Side-chain edits to a minibinder against a Leptospiraceae SRPBCC protein

The target was an SRPBCC domain-containing protein from a Leptospiraceae bacterium, possibly just one domain of it. Its site combined helices, strands and loops, with hydrophobic side chains lying among many acidic ones.

Target sequence: MEKSQTLFRRADEIKDIEHVITVRASIVDAFEALTVPAIMDEWGGGPARVQARPNGRYSLWDGDVVGTVKEVEYPRLIVHSFREISWDDAYLDSIVTWTLEETERGTRITLQHTGLPTRRLREIHDEMWAESFLGPLKVHLEGS

Starting binder, 64 residues: DEEREKIIAKIKAKLEKLKKKMEEAEKEKKKSGNGRRLARLIRRYAAYYIFLLFMLEYVLGPEQ

Modelled complex:
Amino acid sequence: MEKSQTLFRRADEIKDIEHVITVRASIVDAFEALTVPAIMDEWGGGPARVQARPNGRYSLWDGDVVGTVKEVEYPRLIVHSFREISWDDAYLDSIVTWTLEETERGTRITLQHTGLPTRRLREIHDEMWAESFLGPLKVHLEGS
Amino acid sequence: DEEREKIIAKIKAKLEKLKKKMEEAEKEKKKSGNGRRLARLIRRYAAYYIFLLFMLEYVLGPEQ
Repeated sequence: MEKSQTLFRRADEIKDIEHVITVRASIVDAFEALTVPAIMDEWGGGPARVQARPNGRYSLWDGDVVGTVKEVEYPRLIVHSFREISWDDAYLDSIVTWTLEETERGTRITLQHTGLPTRRLREIHDEMWAESFLGPLKVHLEGS
Repeated sequence: DEEREKIIAKIKAKLEKLKKKMEEAEKEKKKSGNGRRLARLIRRYAAYYIFLLFMLEYVLGPEQ
């Protein structure tokens, strides 16, 4: 019997957000679209600042979203913290994890967003990722 | 409260500014031979605009 409990335990920890998309682009192109500020500025995250290394800066939309890079495994993983300028100072930063996997026709991108401070923020961000970020990202990566 | 109202005003100002930028870029796209660059710029502004709408939805709701 497979260890499906481990997978369900990770899924059970998600009262949090998970999105999976596939893109017809290489894993390197996908990783760079998430981590290279000049590229992010082209498709939707700009003005962006990303130093893709542990303790590097992370910001989107000229600081409306800020965080710190926690972990990088080029070209398949970046983890960064996340908060919006409008969040109560008492809220702890949340964590965003981007996992990239090669597929036969491109790349599977998994976004996980954990530690959002309220259920309402989780519900809002679930929709926000799909509409304001992942859609434009896929269009950018597939438009060449 | 007063901080919440300031945040709302800032978001609304950014939304209006982005809307004008998208309108200006769309007009320039019709005149310019640089249509691909301007189309990318419009998509970038639209993504940010949508993000700001979600920020505003949160701030306007029953709890911060």

Every structure and every effect on binding described here was computed, and none was measured.

At the start, the binder's second helix made most of the contacts, running from target Asp41 and Gly44, past Trp61 and Met128, to Ile124 and Arg120. Its first helix reached target Asp64 and Ser86. Each variant was built on the baseline, the best design up to that point, and compared with it.

1. Against the target, F51V + E57D made for a worse predicted binder. In the binder's second helix, Phe51 had lain against target Trp61, Asp64, Val65, Glu84 and Met128, whereas valine reached only Trp61 and Met128. Binder Asp57 kept a backbone hydrogen bond to target Arg120 but lost Ile124. Both side chains were shorter, so lost packing was a plausible cause.

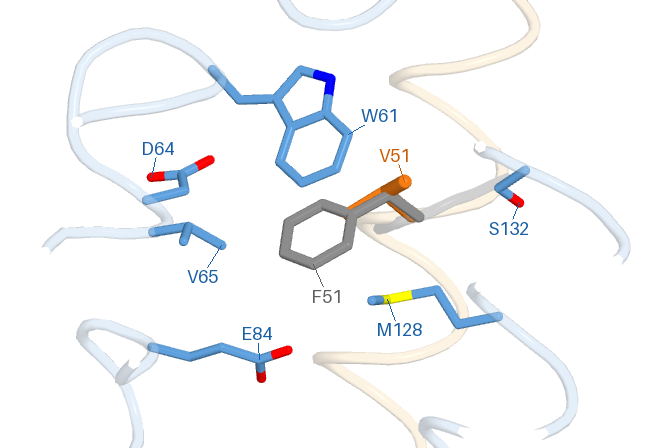
F51V beside target Trp61, Val65 and Met128, with the old side chain gray, the new one orange and target residues blue. Only one of the repeated predictions is pictured each time, with dashes for its possible hydrogen bonds; the text follows the consensus of the predictions, so the two can differ.

2. With I7M + G61H, predicted binding was enhanced. In the binder's first helix, the longer, flexible Met7 added target Ile85 to the Ser86 contact. Binder loop residue 61, which had only grazed target Arg120, now made a backbone hydrogen bond to it. Binder Glu57 and Tyr58 lost their own backbone bonds to that arginine, but Glu57 gained a salt bridge with it. Either edit could have been responsible, and both entered the baseline.

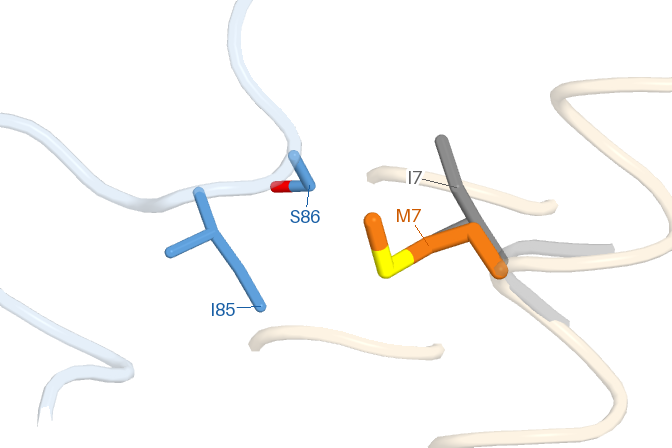
I7M beside target Ile85 and Ser86.

3. Introduced into the baseline, Y58W + H61Q produced essentially no net change in predicted binding. Near the end of the binder's second helix, Trp58 kept the contacts with target Arg120, Leu121 and Ile124 and added Tyr91. Binder Gln61 retained the backbone bond to Arg120, which therefore did not require histidine. The larger ring seemed to fit without clear benefit, and the baseline stood.

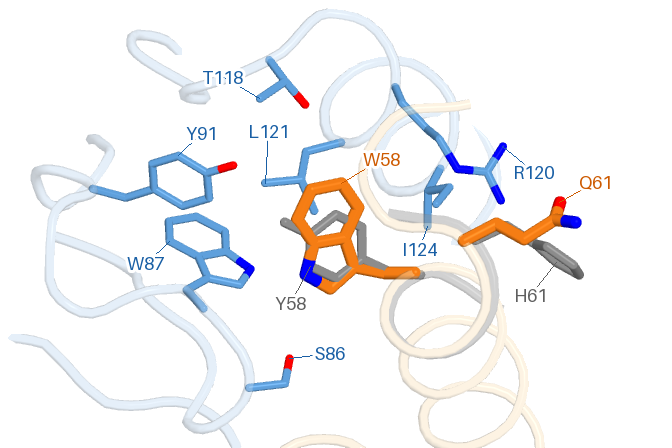
Y58W + H61Q near target Tyr91, Arg120, Leu121 and Ile124.

4. In the modelled complex, R43M + R44E bound less favorably than the baseline. In the binder's second helix, Met43 gained packing on target Pro136 and Val139. Binder Arg44 had donated a hydrogen bond to the backbone of target Asp41, while glutamate merely rested on Trp43. Binder Tyr48 also lost its bond to the target Trp61 backbone. Putting a negative charge beside target Asp41 and Glu42 may have outweighed the new packing.

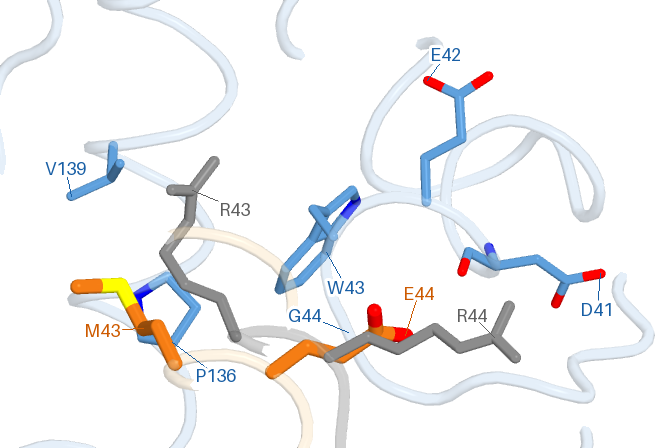
R43M + R44E near target Asp41, Trp43, Pro136 and Val139.

5. A47Q + F54W greatly weakened predicted binding. Binder Ala47 had sat against target Gly44, where the lack of a side chain allows a close approach, and glutamine touched Pro136 instead. Binder Trp54 kept target Ile124, Glu127 and Met128 but lost Glu131, and binder Ile50 lost target Ser132. The added bulk may have kept the second helix from seating properly.

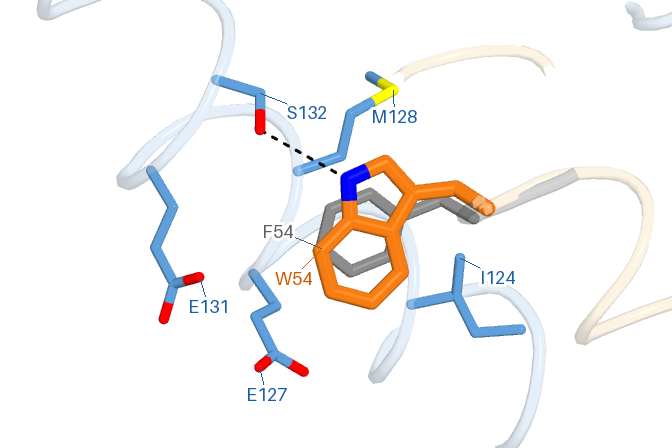
F54W against target Ile124, Glu127, Met128 and Glu131.

6. With R44Y + L52W, the binder's predicted hold on the target loosened drastically. Tyrosine removed the positive charge beside target Asp41, while tryptophan enlarged binder Leu52, which had scarcely reached target Asp64. The variant could not be placed with confidence, so its contacts offered no explanation.

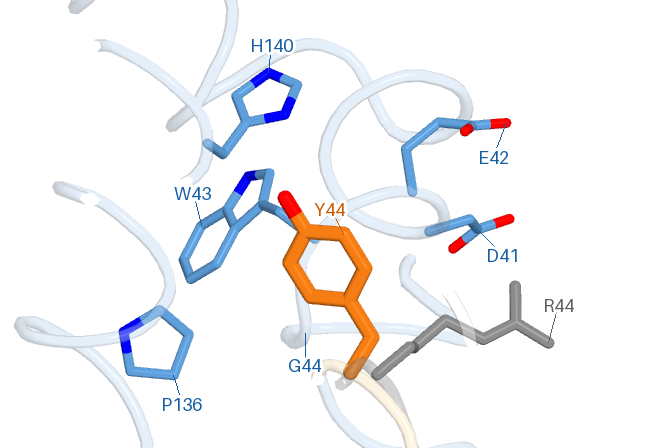
R44Y near target Asp41, Glu42 and Trp43, with the variant laid onto the earlier design's pose.

7. M7E + R36K made for a worse binder in the prediction. Binder Glu7 formed a hydrogen bond to the backbone of target Ser86 but gave up methionine's packing on Ile85. Binder position 36, in the second helix, had no stable target contact either way. A charged group was probably a poor substitute for a nonpolar one beside isoleucine.

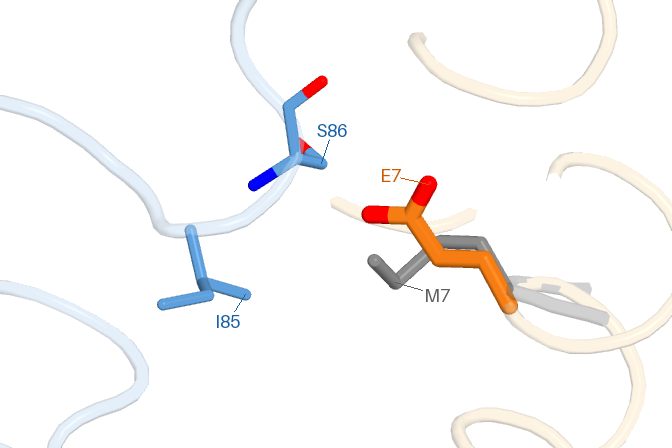
M7E beside target Ile85 and Ser86.

8. For R44E + F54M, computed binding was sharply diminished. Binder Glu44 again lost the bond to target Asp41, and binder Tyr48 again lost its bond to Trp61. Binder Met54, like tryptophan before it, failed to reach target Glu131. The drop exceeded that in variant 4, hinting that the flat phenyl ring mattered, although the accompanying edits differed.

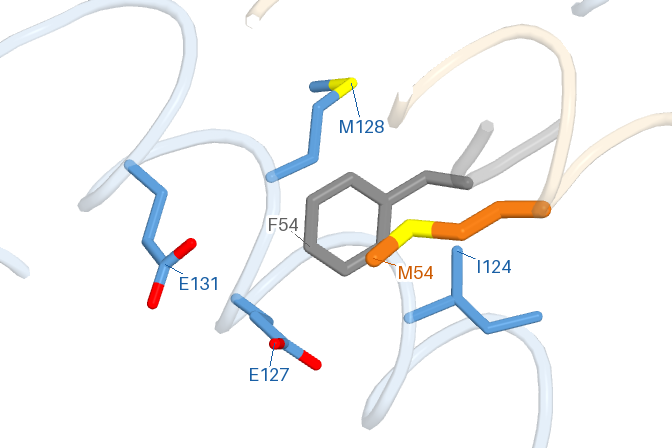
F54M against target Ile124, Glu127, Met128 and Glu131.

9. Introduced into the baseline, I50L + E57S left predicted binding about the same. In the binder's second helix, Leu50 kept target Glu131 but lost Ser132. Binder Ser57 replaced the salt bridge to target Arg120 with a hydrogen bond and no longer touched Ile124. The salt bridge thus appeared dispensable, at least in this pairing. Neither edit was kept.

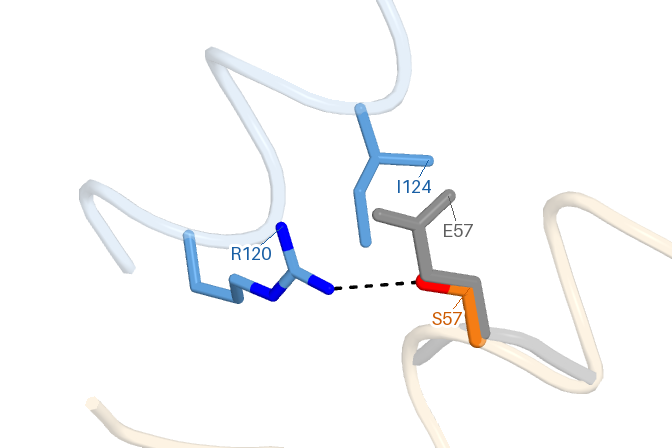
E57S near target Arg120 and Ile124.

10. In the modelled complex, R44K + Q64L bound more favorably than the baseline. Binder Lys44 preserved the positive charge and the hydrogen bond to the target Asp41 backbone, while its packing moved from Asp41 to Gly44. The binder's last residue, position 64, had no lasting contact before or after. The slimmer lysine may have fitted better, though it was not tested alone. Both edits were carried forward.

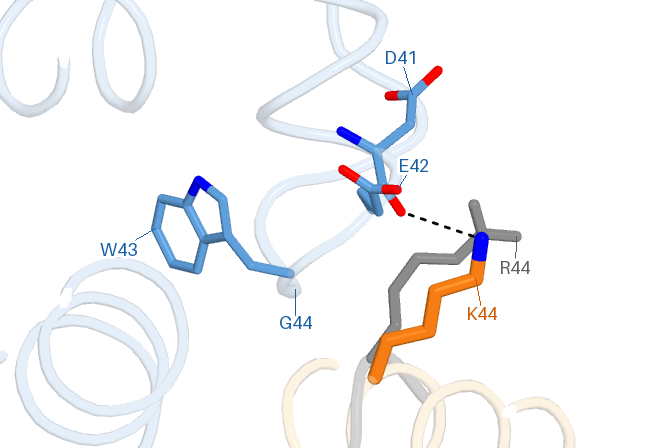
R44K beside target Asp41, Glu42, Trp43 and Gly44.

11. K10Y + L64A improved predicted binding. In the binder's first helix, Lys10 had made no regular contact, but tyrosine packed on target Asp64 and Ile85 and hydrogen-bonded to Asp64. A ring tipped with a hydroxyl suits such a mixed nonpolar and acidic patch. Binder Lys14 gained a salt bridge to target Asp62, and binder Tyr48 also reached that residue. Binder Ala64 only brushed target Arg120, making tyrosine the likelier contributor. Both joined the baseline.

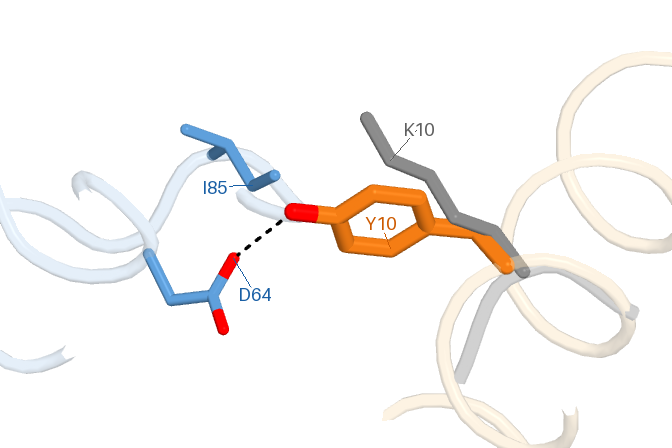
K10Y beside target Asp64 and Ile85.

12. With E24K + M55L, the predicted hold on the target loosened. Binder position 24, in the first helix, stayed clear of the target. In the second helix, the branched Leu55 touched target Glu84 and Ser86, whereas methionine had touched Ile85. Binder Lys14 and Tyr48 both lost target Asp62, suggesting a shift in how the helices sat.

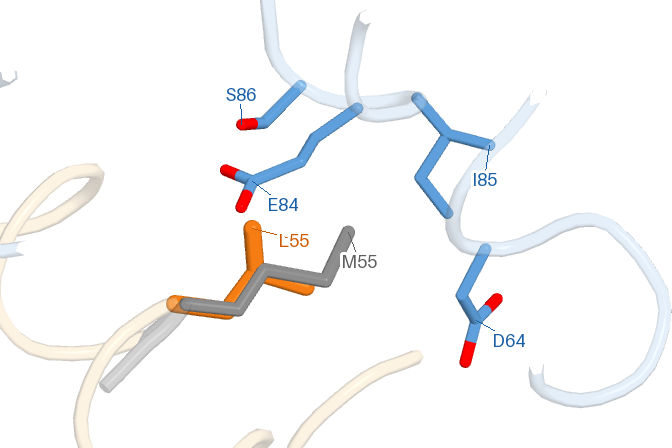
M55L near target Asp64, Glu84, Ile85 and Ser86.

13. Against the target, M7Y + A64Q made for a poorer predicted binder. Binder Tyr7 kept the packing on target Ile85 and Ser86 and added a hydrogen bond to the Ile85 backbone. Binder Gln64 bonded to and packed on target Arg120. Although binder Tyr48 lost target Asp62, the contacts did not readily explain the decline. Extra hydrogen bonds were no guarantee of a gain.

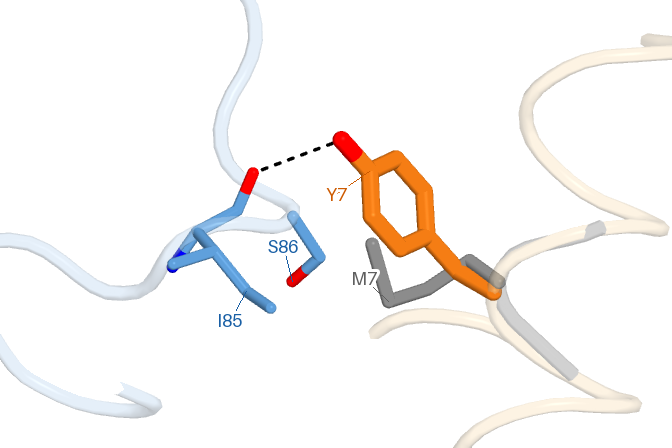
M7Y beside target Ile85 and Ser86.

14. For Y58N + A64V, predicted binding was greatly diminished. Binder Asn58 still touched target Leu121 and Ile124 but lost Arg120, from which binder Val64 also stood clear. Farther along the site, binder Ala47 lost target Gly44 and Pro136, and binder Ile50 lost Glu131. Since tryptophan had been tolerated at 58, a large ring there probably helped anchor the helix.

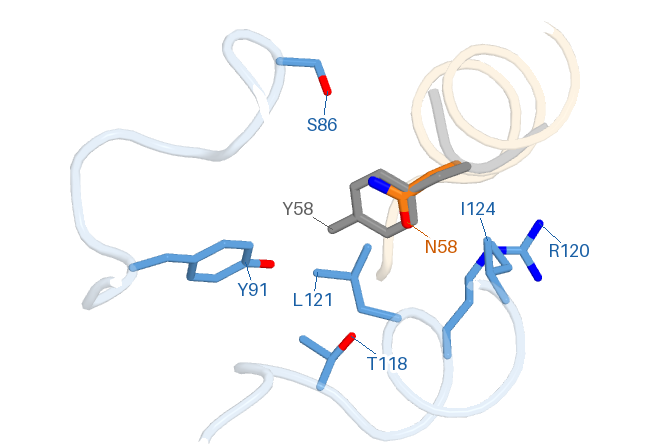
Y58N near target Arg120, Leu121 and Ile124.

15. Introduced into the baseline, K14S + K44R produced a large loss in computed binding. In the binder's first helix, Lys14 had formed salt bridges with target Asp62 and Asp64, and the short, neutral serine made neither. Binder Arg44 kept the bond to target Asp41, as in earlier baselines. The missing salt bridges were a likely cause, though undoing R44K may have contributed.

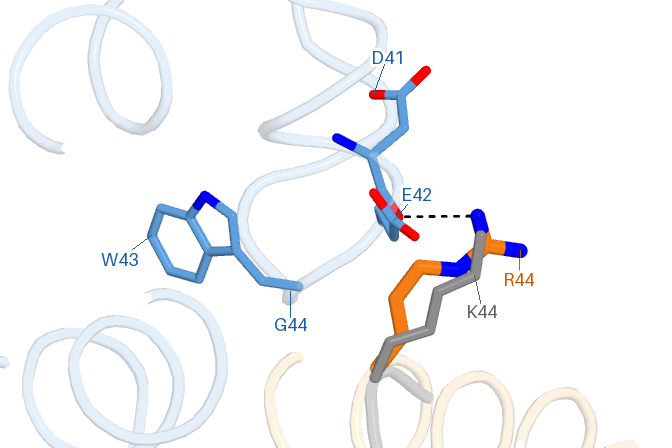
K44R beside target Asp41, Glu42, Trp43 and Gly44.

16. In modelling, K14N + F51Q bound far less favorably than the baseline. The edits removed the binder's charge facing target Asp62 and Asp64 and put a polar amide in place of the ring that had met Trp61, Val65 and Met128. No reliable arrangement of the complex emerged, so new contacts could not be read.

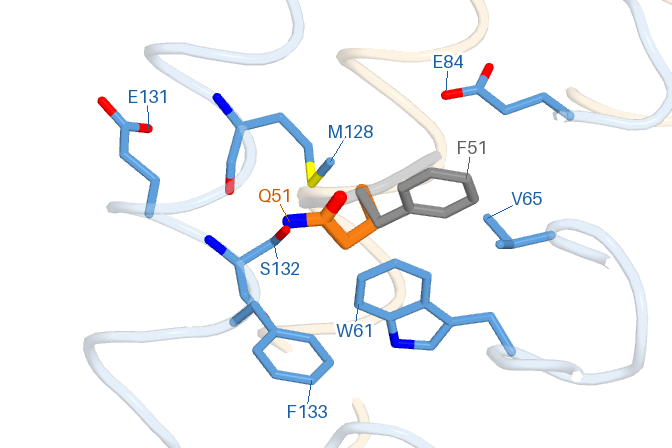
F51Q near target Trp61, Val65 and Met128, with the variant laid onto the earlier design's pose.

17. Y48G + E57A weakened predicted binding. Binder Tyr48 had packed on target Trp61, Asp62 and Asp64 and hydrogen-bonded to Asp64 and the Trp61 backbone. Glycine, which also tends to destabilize helices, hardly reached Trp61. Binder Ala57 had only a backbone bond to target Arg120. Given the tolerance of serine at 57, losing the tyrosine probably mattered more.

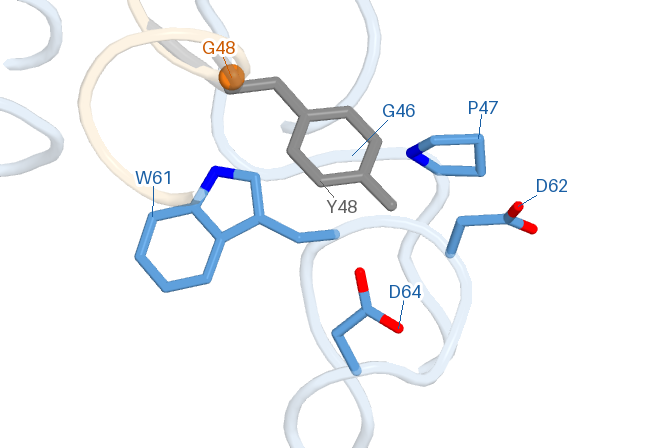
Y48G near target Trp61, Asp62 and Asp64.

The best design overall was variant 11, which carried I7M + K10Y + R44K + G61H + Q64A. It was predicted to bind far better than the start, with a confidently modelled interface.

Final binder: DEEREKMIAYIKAKLEKLKKKMEEAEKEKKKSGNGRRLARLIRKYAAYYIFLLFMLEYVLHPEA

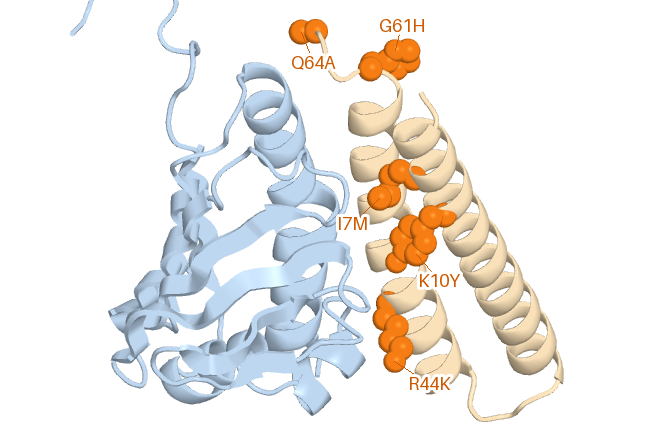
The whole final complex, with the target pale blue, the binder pale orange and side chains differing from the start as orange spheres.

Because edits came in pairs, each positional preference remained an inference. The predictions favored a row of aromatic residues on the binder's second helix: Tyr48 against target Trp61 and Asp64, Phe51 against Trp61, Val65 and Met128, Phe54 against Ile124 and Met128, and tyrosine or tryptophan at 58 against Leu121 and Ile124. They favored lysine at binder position 14 for target Asp62 and Asp64, and at 44 for the Asp41 backbone. Binder Tyr10, Met7 and Met55 suited the surface around target Ile85, while the small binder Ala47 suited target Gly44. Binder positions 50, 57 and 61 accepted some change.

The predictions disfavored shrinking the aromatic residues, enlarging positions 47 and 54, removing the positive charge at 14 or 44, and placing glutamate or tyrosine at 7.